Interviewer: The target is a putative aminopeptidase from Eubacteriales: MNKIRFLLIVLSVFLLYGCNDNNVEQDESEVGSNIIVQEENLDGKFTVSEVVEYLCSEKVKDREYNKEGNQKATEYIDELYKQLNLEFVFGKSYLDNFPYDGRNISNVIGKISGNDSSTAIILTAHFDAWFNGAVDNASGVATVLEIAKLLEDTSKKESLNYDVIFLMTNGEMALFAGSRDFVTKLEQLQYQNIFNINIDCVGMKDSYNSNPLGLKTLSRISESQILYSGIKEIFNNNNIDFVDDYPTEKAKIAFEQNMGVSDYFAFEENDYPNIHICQQGISEFILNEKDTPELLDYKKIEKLAYVLSIYIKGIIL

The starting minibinder is: MSLKGKKRLLGAAQFELAFFQQFLANAEQDIIDNGATDPRKGLVQFFKDKIAFLKREIARLEAEIAQ

A model of the two together, with the target as the first chain:
């Protein structure tokens, strides 16, 4: 077990590019052009901008669970998981259907196995949306897909510590329907330890919203502090802005009333450690027509995904 | 779903209903303050639809819990 802090540059330069730990600049994670997040665009695979722009396109937008755009988004994510050659979690499909509101709707679920398959890190982002749903939550979907792309490339070179499950949830805006359904099936996977990282509303341009991520814990589970403390540390070391405060007023009120505001809460209700990653200041931009791709800074999303991929590779649980 | 799970989902639905009722009230007040052509008029209908959904879910869950 190995805690390598090949910080910054890890992917494309980790090895033979000569940034091998000259470590003088310990937080040099983004110094030097060879070690910048742009190198995460591997092999001409999908990009953050392509994901966001497709999900928000005229034929896909209005991704409510009961709209045609939802099915198009489901099929798109399924195709991207095939391109990444992710492992199946249930049966021989990334589509995990469940009944909801007189329909069958699907979560999209894939995995990369690690050395210790008794533990799973489960990344979540919901892909259902009102309106274009750029911030809420194409931003989170793109972040998780970028992490999946980065970790898949890494797994060709060295094994991950733990299983990593990429769970794109449907029906989050309908009382967390997708994450609640997934959690009912989670016991059959027989993991001894489960940690959820939920990504919801991130990566806004500073010109619209320069607020940091709000990382005050929304969990009453003591093991959730492993995630909050470790992610705050790597964010601090890699210049991802955060504060020890609630992401939204709704999240504060929900926490005080033993409720939740996103898919992390399905995990919380079932005593699985979790973290909710959300930018402050999003409330006026979501759940209305303003929520368009123009609001997003794709480089911030790429950087967030890169830093989280380093965290996931290096975490010891 | 267990009885405990149904009660938790009922609580979640009631929590969300309170927020959407406040969102609706705010959107209606903004239309009054800014006039009938306020773009928030489309939001009023979206909030009404979500309130109707949550009320149906609450009624369903209350009936199931009572059984």
């Amino acid at each position: 077990m190995n805690k390598i802090r090949f910080l910054l540059i890890v992917l494309s330069v980790f090895l033979l590019y000569g940034c091998n730990d000259n470590n003088v600049e310990q937080d040099e994670s983004e110094v030097g052009s060879n070690i910048i997040v742009q190198e995460e665009n591997l092999d001409g695979k999908f990009t953050v901008s392509e994901v966001v722009e497709y999900l928000c396109s005229e034929k896909v937008k209005d991704r409510e669970y009961n709209k045609e755009g939802n099915q198009k988004a489901t099929e798109y994510i399924d195709e991207l998981y095939k391109q990444l050659n992710l492992e199946f979690v249930f049966g021989k499909s990334y589509l995990d259907n469940f009944p909801y509101d007189g329909r069958n709707i699907s979560n999209v679920i894939g995995k990369i196995s690690g050395n210790d398959s008794s533990t799973a890190i489960i990344l979540t982002a919901h892909f259902d949306a009102w309106f274009n749903g750029a911030v809420d939550n194409a931003s989170g979907v793109a972040t998780v897909l970028e992490i999946a792309k980065l970790l898949e490339d890494t797994s060709k070179k060295e094994s991950l510590n733990y299983d990593v499950i990429f769970l794109m949830t449907n029906g989050e805006m309908a009382l967390f329907a997708g994450s609640r359904d997934f959690v009912t099936k989670l016991e059959q996977l027989q993991y001894q330890n489960i940690f959820n990282i939920n990504i919801d509303c991130v990566g806004m341009k500073d010109s619209y919203n320069s607020n940091p991520l709000g990382l005050k814990t929304l969990s009453r589970i003591s093991e959730s502090q492993i995630l909050y403390s470790g992610i705050k540390e790597i964010f601090n070391n890699n210049n991802i802005d955060f504060v020890d405060d609630y992401p939204t007023e709704k999240a504060k009120i929900a926490f005080e009333q033993n409720m939740g505001v996103s898919d992390y809460f399905a995990f919380e209700e079932n005593d699985y450690p979790n973290i909710h990653i959300c930018q402050q200041g999003i409330s006026e931009f979501i759940l209305n027509e303003k929520d368009t791709p123009e609001l997003l800074d794709y480089k911030k999303i790429e950087k967030l995904a890169y830093v989280l991929s380093i965290y996931i590779k290096g975490i010891i649980l | 779903m267990s009885l405990k799970g149904k009660k938790r989902l009922l609580g979640a639905a009631q929590f969300e209903l309170a927020f959407f009722q406040q969102f609706l009230a705010n959107a209606e007040q903004d239309i009054i303050d800014n006039g009938a052509t306020d773009p928030r008029k489309g939001l009023v209908q979206f909030f009404k639809d979500k309130i109707a959904f949550l009320k149906r879910e609450i009624a369903r869950l209350e009936a199931e819990i009572a059984q």

Designer: All structures and binding effects here are predictions, not measurements, and may be mistaken.

Interviewer: The first step is F15I. What does the binder's Phe15 touch, and how does isoleucine compare?

Designer: Phe15, on the first helix, lies against the target's Lys250, Ile253, Ala254, Gln257 and Met259. With isoleucine, predicted affinity decreases sharply. No reliable bound arrangement emerges, but a shorter, beta-branched side chain probably cannot cover the same surface.

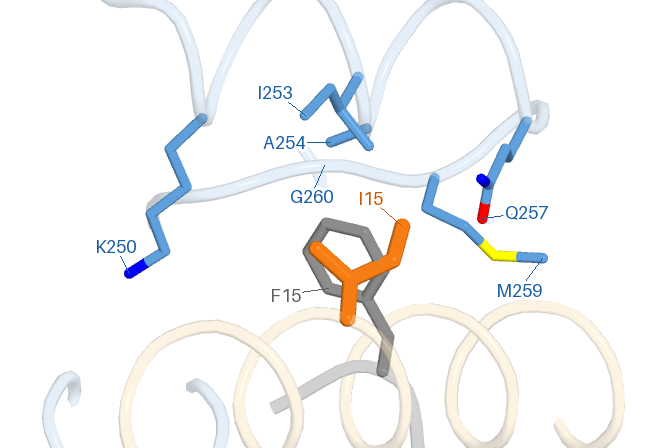
F15I is shown with the old side chain gray, the new one orange, and target residues including Lys250, Ile253 and Met259 blue. The close-ups each come from a single predicted structure, whose polar contacts are dashed; the discussion ignores those that don't recur across predictions.

Interviewer: What about G11W, a turn earlier on that helix?

Designer: Gly11 only grazes the target's Met259. Tryptophan is predicted to be tolerated, with no real gain, so the starting design remains the baseline. The ring reaches target Gln257, Asn258 and Met259, showing that added contact need not bring a benefit.

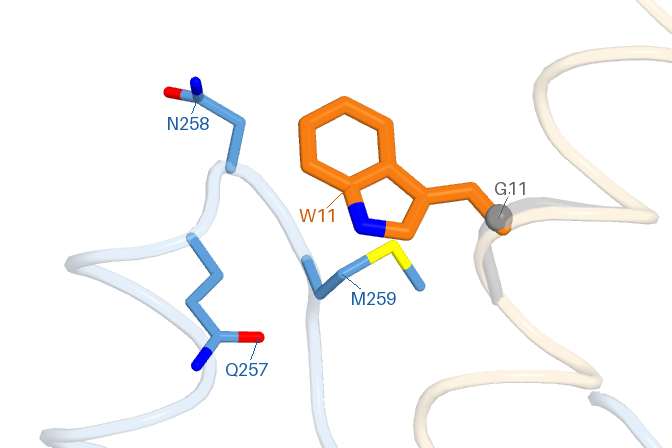
G11W appears beside target Gln257, Asn258 and Met259.

Interviewer: And next door, A12F?

Designer: Ala12 makes only faint contact with target Leu175, Arg180 and Met259. Predicted affinity is about unchanged, and the mutation is not kept. Phenylalanine meets target Leu175 and Phe176, and binder Phe23 picks up target Leu287. However, binder Leu43 and Phe53 lose target Asn288 and Tyr100, respectively, so gains and losses may cancel.

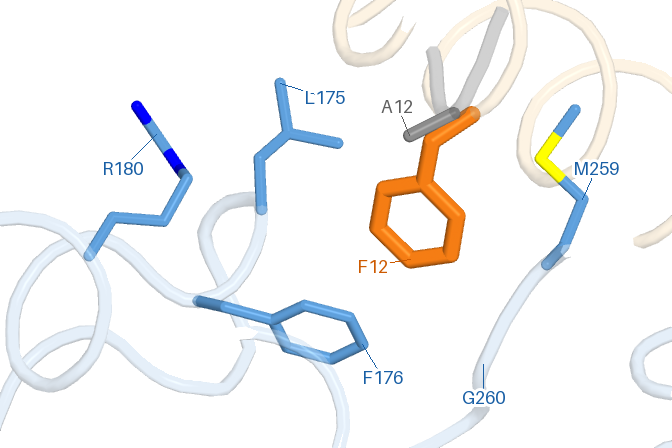
A12F is drawn with target Leu175, Phe176, Arg180 and Met259.

Interviewer: How does L9Y fare?

Designer: Leu9, also on the first helix, rests on target Leu175 and Arg180. The variant is predicted to bind more weakly. Tyrosine keeps Arg180 but loses Leu175, and although binder Phe23 gains target Leu287, binder Phe15, Phe19 and Leu43 all shed contacts. The larger ring may shift how the binder sits.

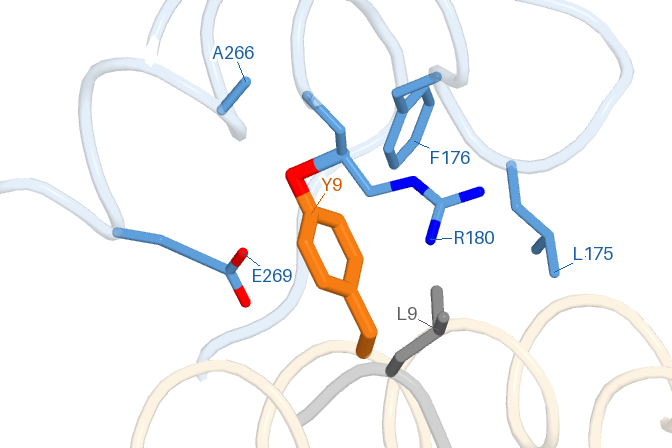
L9Y is shown near target Leu175, Phe176, Arg180 and Glu269.

Interviewer: What happens with E16I?

Designer: Glu16, further along that helix, touches target Leu175 and forms a salt bridge with target Lys250. Isoleucine is predicted to impair binding. Its placement is uncertain, but an uncharged side chain cannot make that bridge, which is a plausible cause.

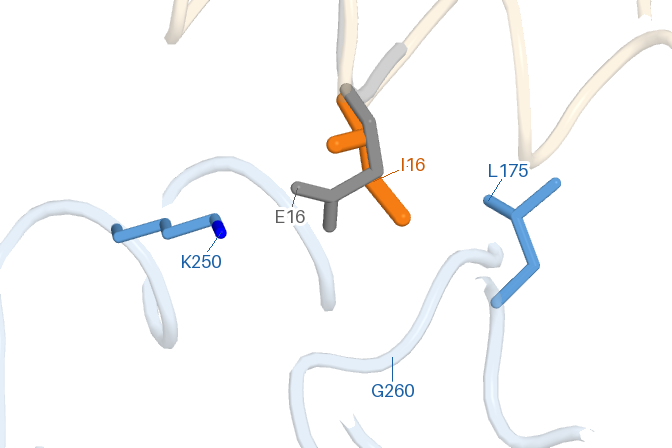
E16I is overlaid on the baseline pose, with target Leu175, Lys250 and Gly260.

Interviewer: Back at binder position 15, what does F15N do?

Designer: It takes away the ring lying between target Lys250 and Met259, and is predicted to be very damaging. The complex cannot be modelled with confidence. Asparagine is probably too small and polar for this largely nonpolar patch.

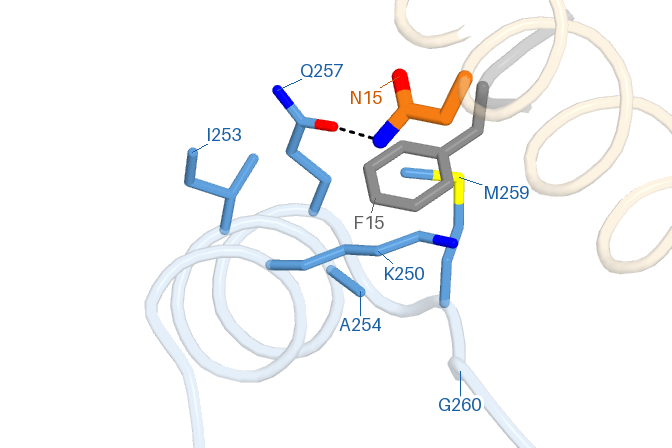
F15N appears among target Lys250, Ile253, Ala254, Gln257 and Met259.

Interviewer: And F15L?

Designer: Leucine replaces the same ring, next to target Ile253 and Ala254. Predicted affinity decreases, though less than with isoleucine or asparagine. Again there is no dependable structure, but leucine's nonpolar side chain, branching further from the backbone, may imitate phenylalanine in part.

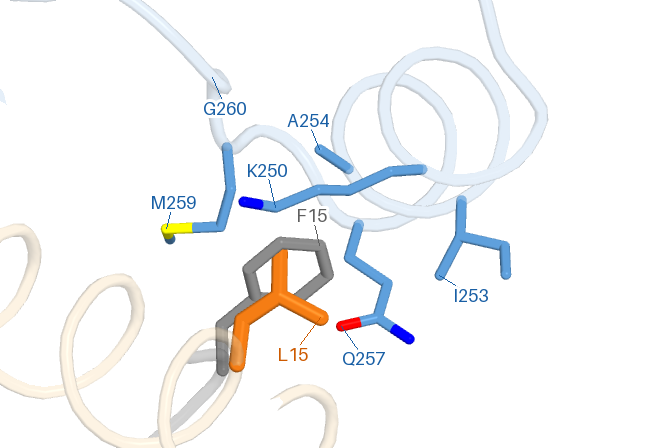
F15L is drawn with target Lys250, Ile253, Ala254, Gln257 and Met259.

Interviewer: What about F15Q?

Designer: With glutamine replacing the ring on that patch, the design is predicted to bind far more weakly. Its contacts are unresolved. Glutamine reaches further than asparagine, but length apparently does not make up for a polar tip.

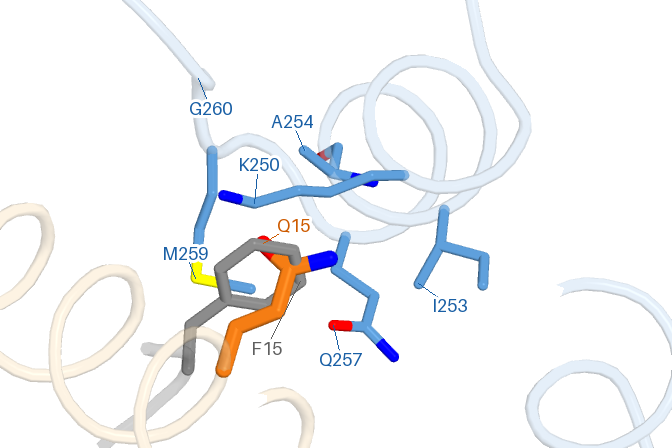
F15Q is shown beside target Lys250, Ile253, Ala254, Gln257 and Met259.

Interviewer: How does L9G compare with the baseline?

Designer: It removes the side chain that meets target Leu175 and Arg180, and predicted affinity decreases steeply. No trustworthy pose results. Glycine offers no side-chain packing and tends to destabilize helices, and either could contribute.

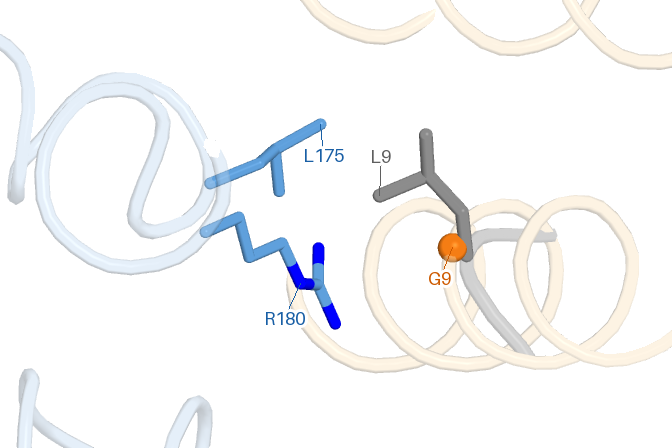
L9G appears with target Leu175 and Arg180.

Interviewer: The next step is F19M. What changes?

Designer: Phe19 sits a turn beyond Phe15 and leans on target Lys250 and Ile253. Methionine is predicted to be harmful. It holds only Lys250, and binder Phe46 loses target Phe131. A broad, rigid ring probably spans this spot better than a flexible chain.

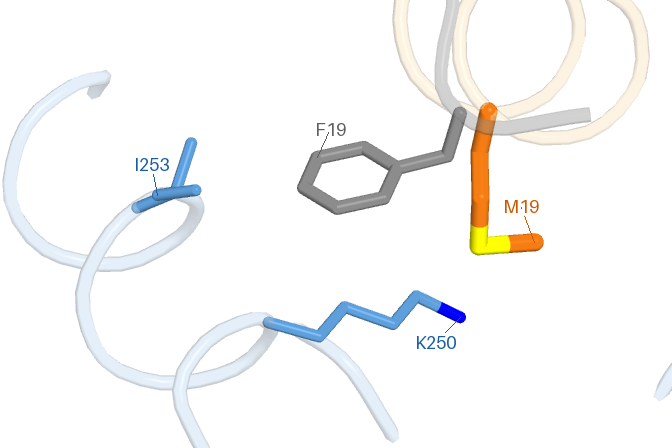
F19M is drawn next to target Lys250 and Ile253.

Interviewer: And F19D?

Designer: This puts an acid where the ring touches target Lys250 and Ile253, and it is predicted to impair binding. Aspartate does form a salt bridge with Lys250, but it misses Ile253, and binder Phe15 loses target Gln257. The charge pair seems not to repay the lost nonpolar contact.

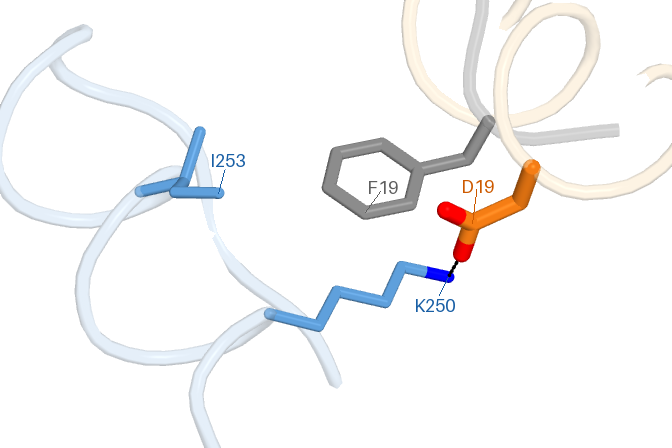
F19D is shown with target Lys250 and Ile253.

Interviewer: What does A12L do?

Designer: It enlarges the alanine that scarcely reaches target Leu175, Arg180 and Met259. Predicted affinity increases greatly, and this becomes the baseline. Leucine nestles against target Leu175, Phe176 and Met259 together, whereas phenylalanine misses Met259. It probably fills a hydrophobic hollow that alanine leaves mostly empty.

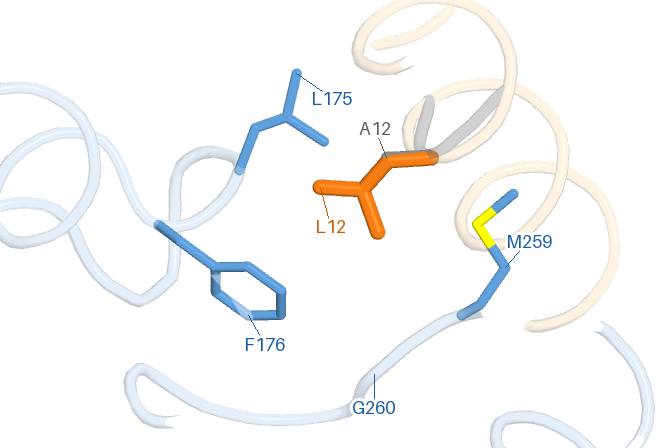
A12L is shown with the old binder overlaid on the new pose, near target Leu175, Phe176 and Met259.

Interviewer: On the second helix, what about F46K?

Designer: In this baseline, Phe46 contacts target Trp130 and Phe131. Lysine is predicted to improve binding, so it joins A12L in the baseline. It keeps both aromatic neighbors and adds salt bridges to target Asp62 and Glu64, which likely outweigh the like charge of nearby target Lys67. Elsewhere, binder Arg8 trades its hydrogen bond to the backbone of target Glu269 for one to the backbone of target Asn258, and gains a salt bridge with Glu269.

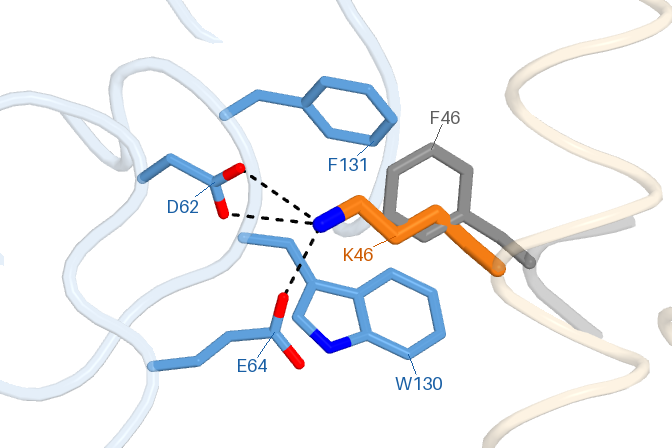
F46K appears with target Asp62, Glu64, Trp130 and Phe131.

Interviewer: How does L12I fare from there?

Designer: Leu12 touches target Leu175, Phe176 and Met259. With its isomer, the design is predicted to bind more weakly. Isoleucine keeps Phe176 and finds target Phe265, but gives up Leu175 and Met259. Binder Arg8 also loses its hydrogen bond, and binder Phe53 loses target Tyr100. Since the size is the same, branching is the likely cause.

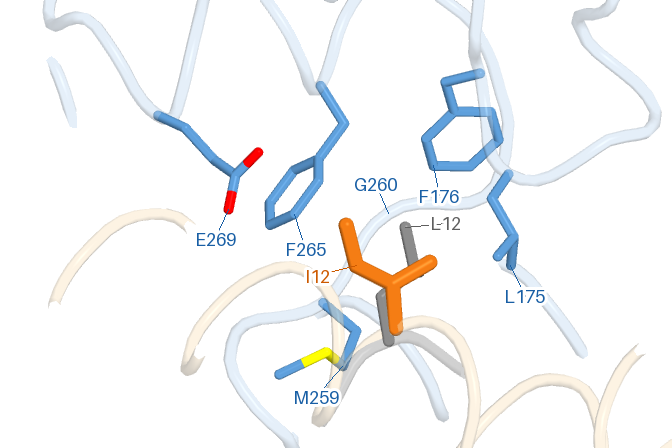
L12I is drawn among target Leu175, Phe176, Met259 and Phe265.

Interviewer: And F15M?

Designer: Phe15 still covers target Lys250, Ile253, Ala254, Gln257 and Met259. Predicted affinity decreases with methionine, which retains only Ala254 and Met259. Binder Leu12 and Phe53 also part from target Met259 and Tyr100, respectively. As with leucine, being hydrophobic seems insufficient without the ring's breadth.

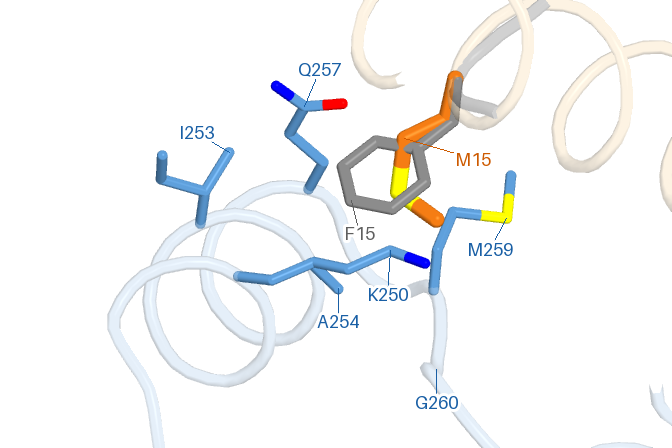
F15M is shown against target Lys250, Ile253, Ala254, Gln257 and Met259.

Interviewer: What happens with G11F?

Designer: Gly11 still just brushes target Met259. Phenylalanine is predicted to be harmless but no help, so glycine stays. The ring lies on target Gln257 and Met259, perhaps too near the edge of the interface to matter, much like tryptophan.

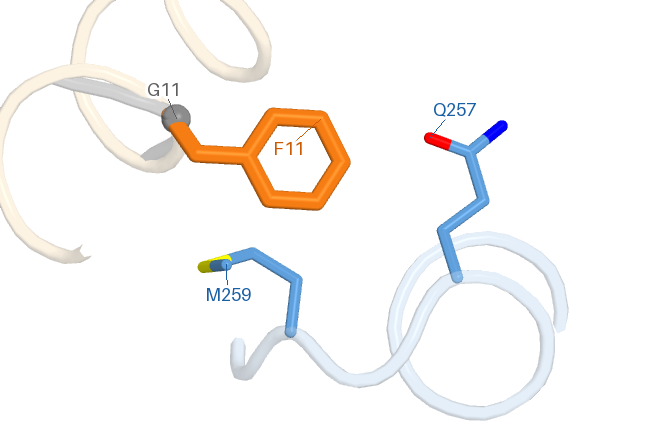
G11F appears beside target Gln257 and Met259.

Interviewer: And L12Y?

Designer: It replaces the leucine set against target Leu175, Phe176 and Met259, and is predicted to be severely damaging. Tyrosine touches those same residues, so its own contacts do not explain the drop. Binder Arg8, however, loses both its hydrogen bond and its salt bridge. A ring may fit here less well than leucine, consistent with phenylalanine doing no better than alanine.

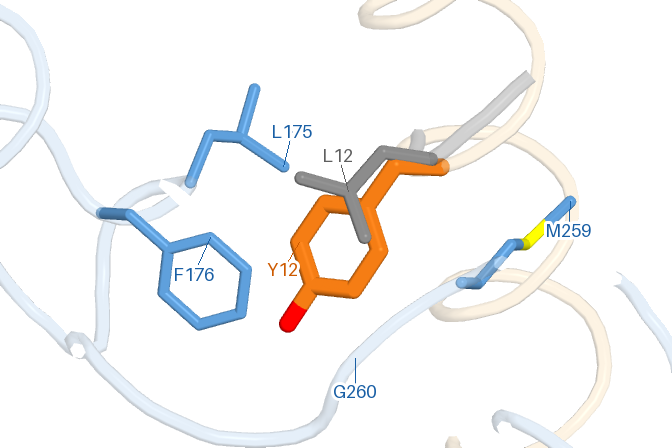
L12Y is drawn with target Leu175, Phe176 and Met259.

Interviewer: Which design is best overall?

Designer: A12L/F46K, which is predicted to bind much more tightly than the start: MSLKGKKRLLGLAQFELAFFQQFLANAEQDIIDNGATDPRKGLVQKFKDKIAFLKREIARLEAEIAQ

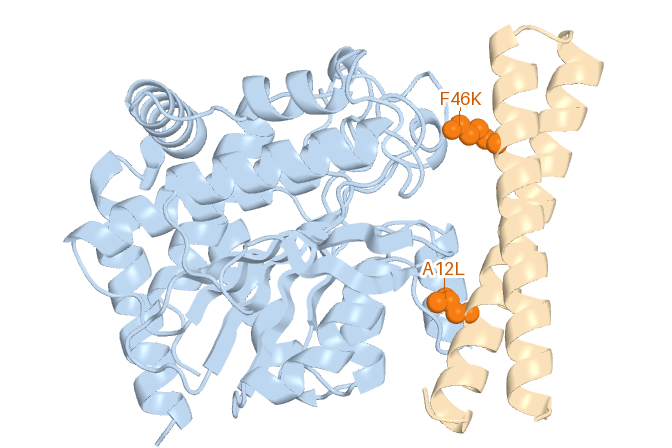
The whole complex is shown with the target pale blue, the binder pale orange, and the A12L/F46K side chains as orange spheres.

Interviewer: So what does this target want from a binder?

Designer: The predictions favor closely fitted hydrophobic side chains along the first helix. Leucine suits position 9, against target Leu175 and Arg180, and position 12, against target Leu175, Phe176 and Met259. Phenylalanine suits positions 15 and 19, over target Lys250 and Ile253.

They also favor charged residues that pack as well as pair. Binder Glu16 touches target Leu175 while bridging to Lys250, and binder Lys46 lies along target Trp130 and Phe131 while reaching Asp62 and Glu64. Binder Arg8, Lys50 and Phe53 are among the other modelled contacts, but no step tests them.

The predictions argue against polar or beta-branched replacements for Phe15 in particular, tyrosine or glycine at 9, isoleucine or a ring in place of Leu12, and giving up the acid at 16 or the ring at 19. Position 11 accepts aromatic bulk with no predicted reward.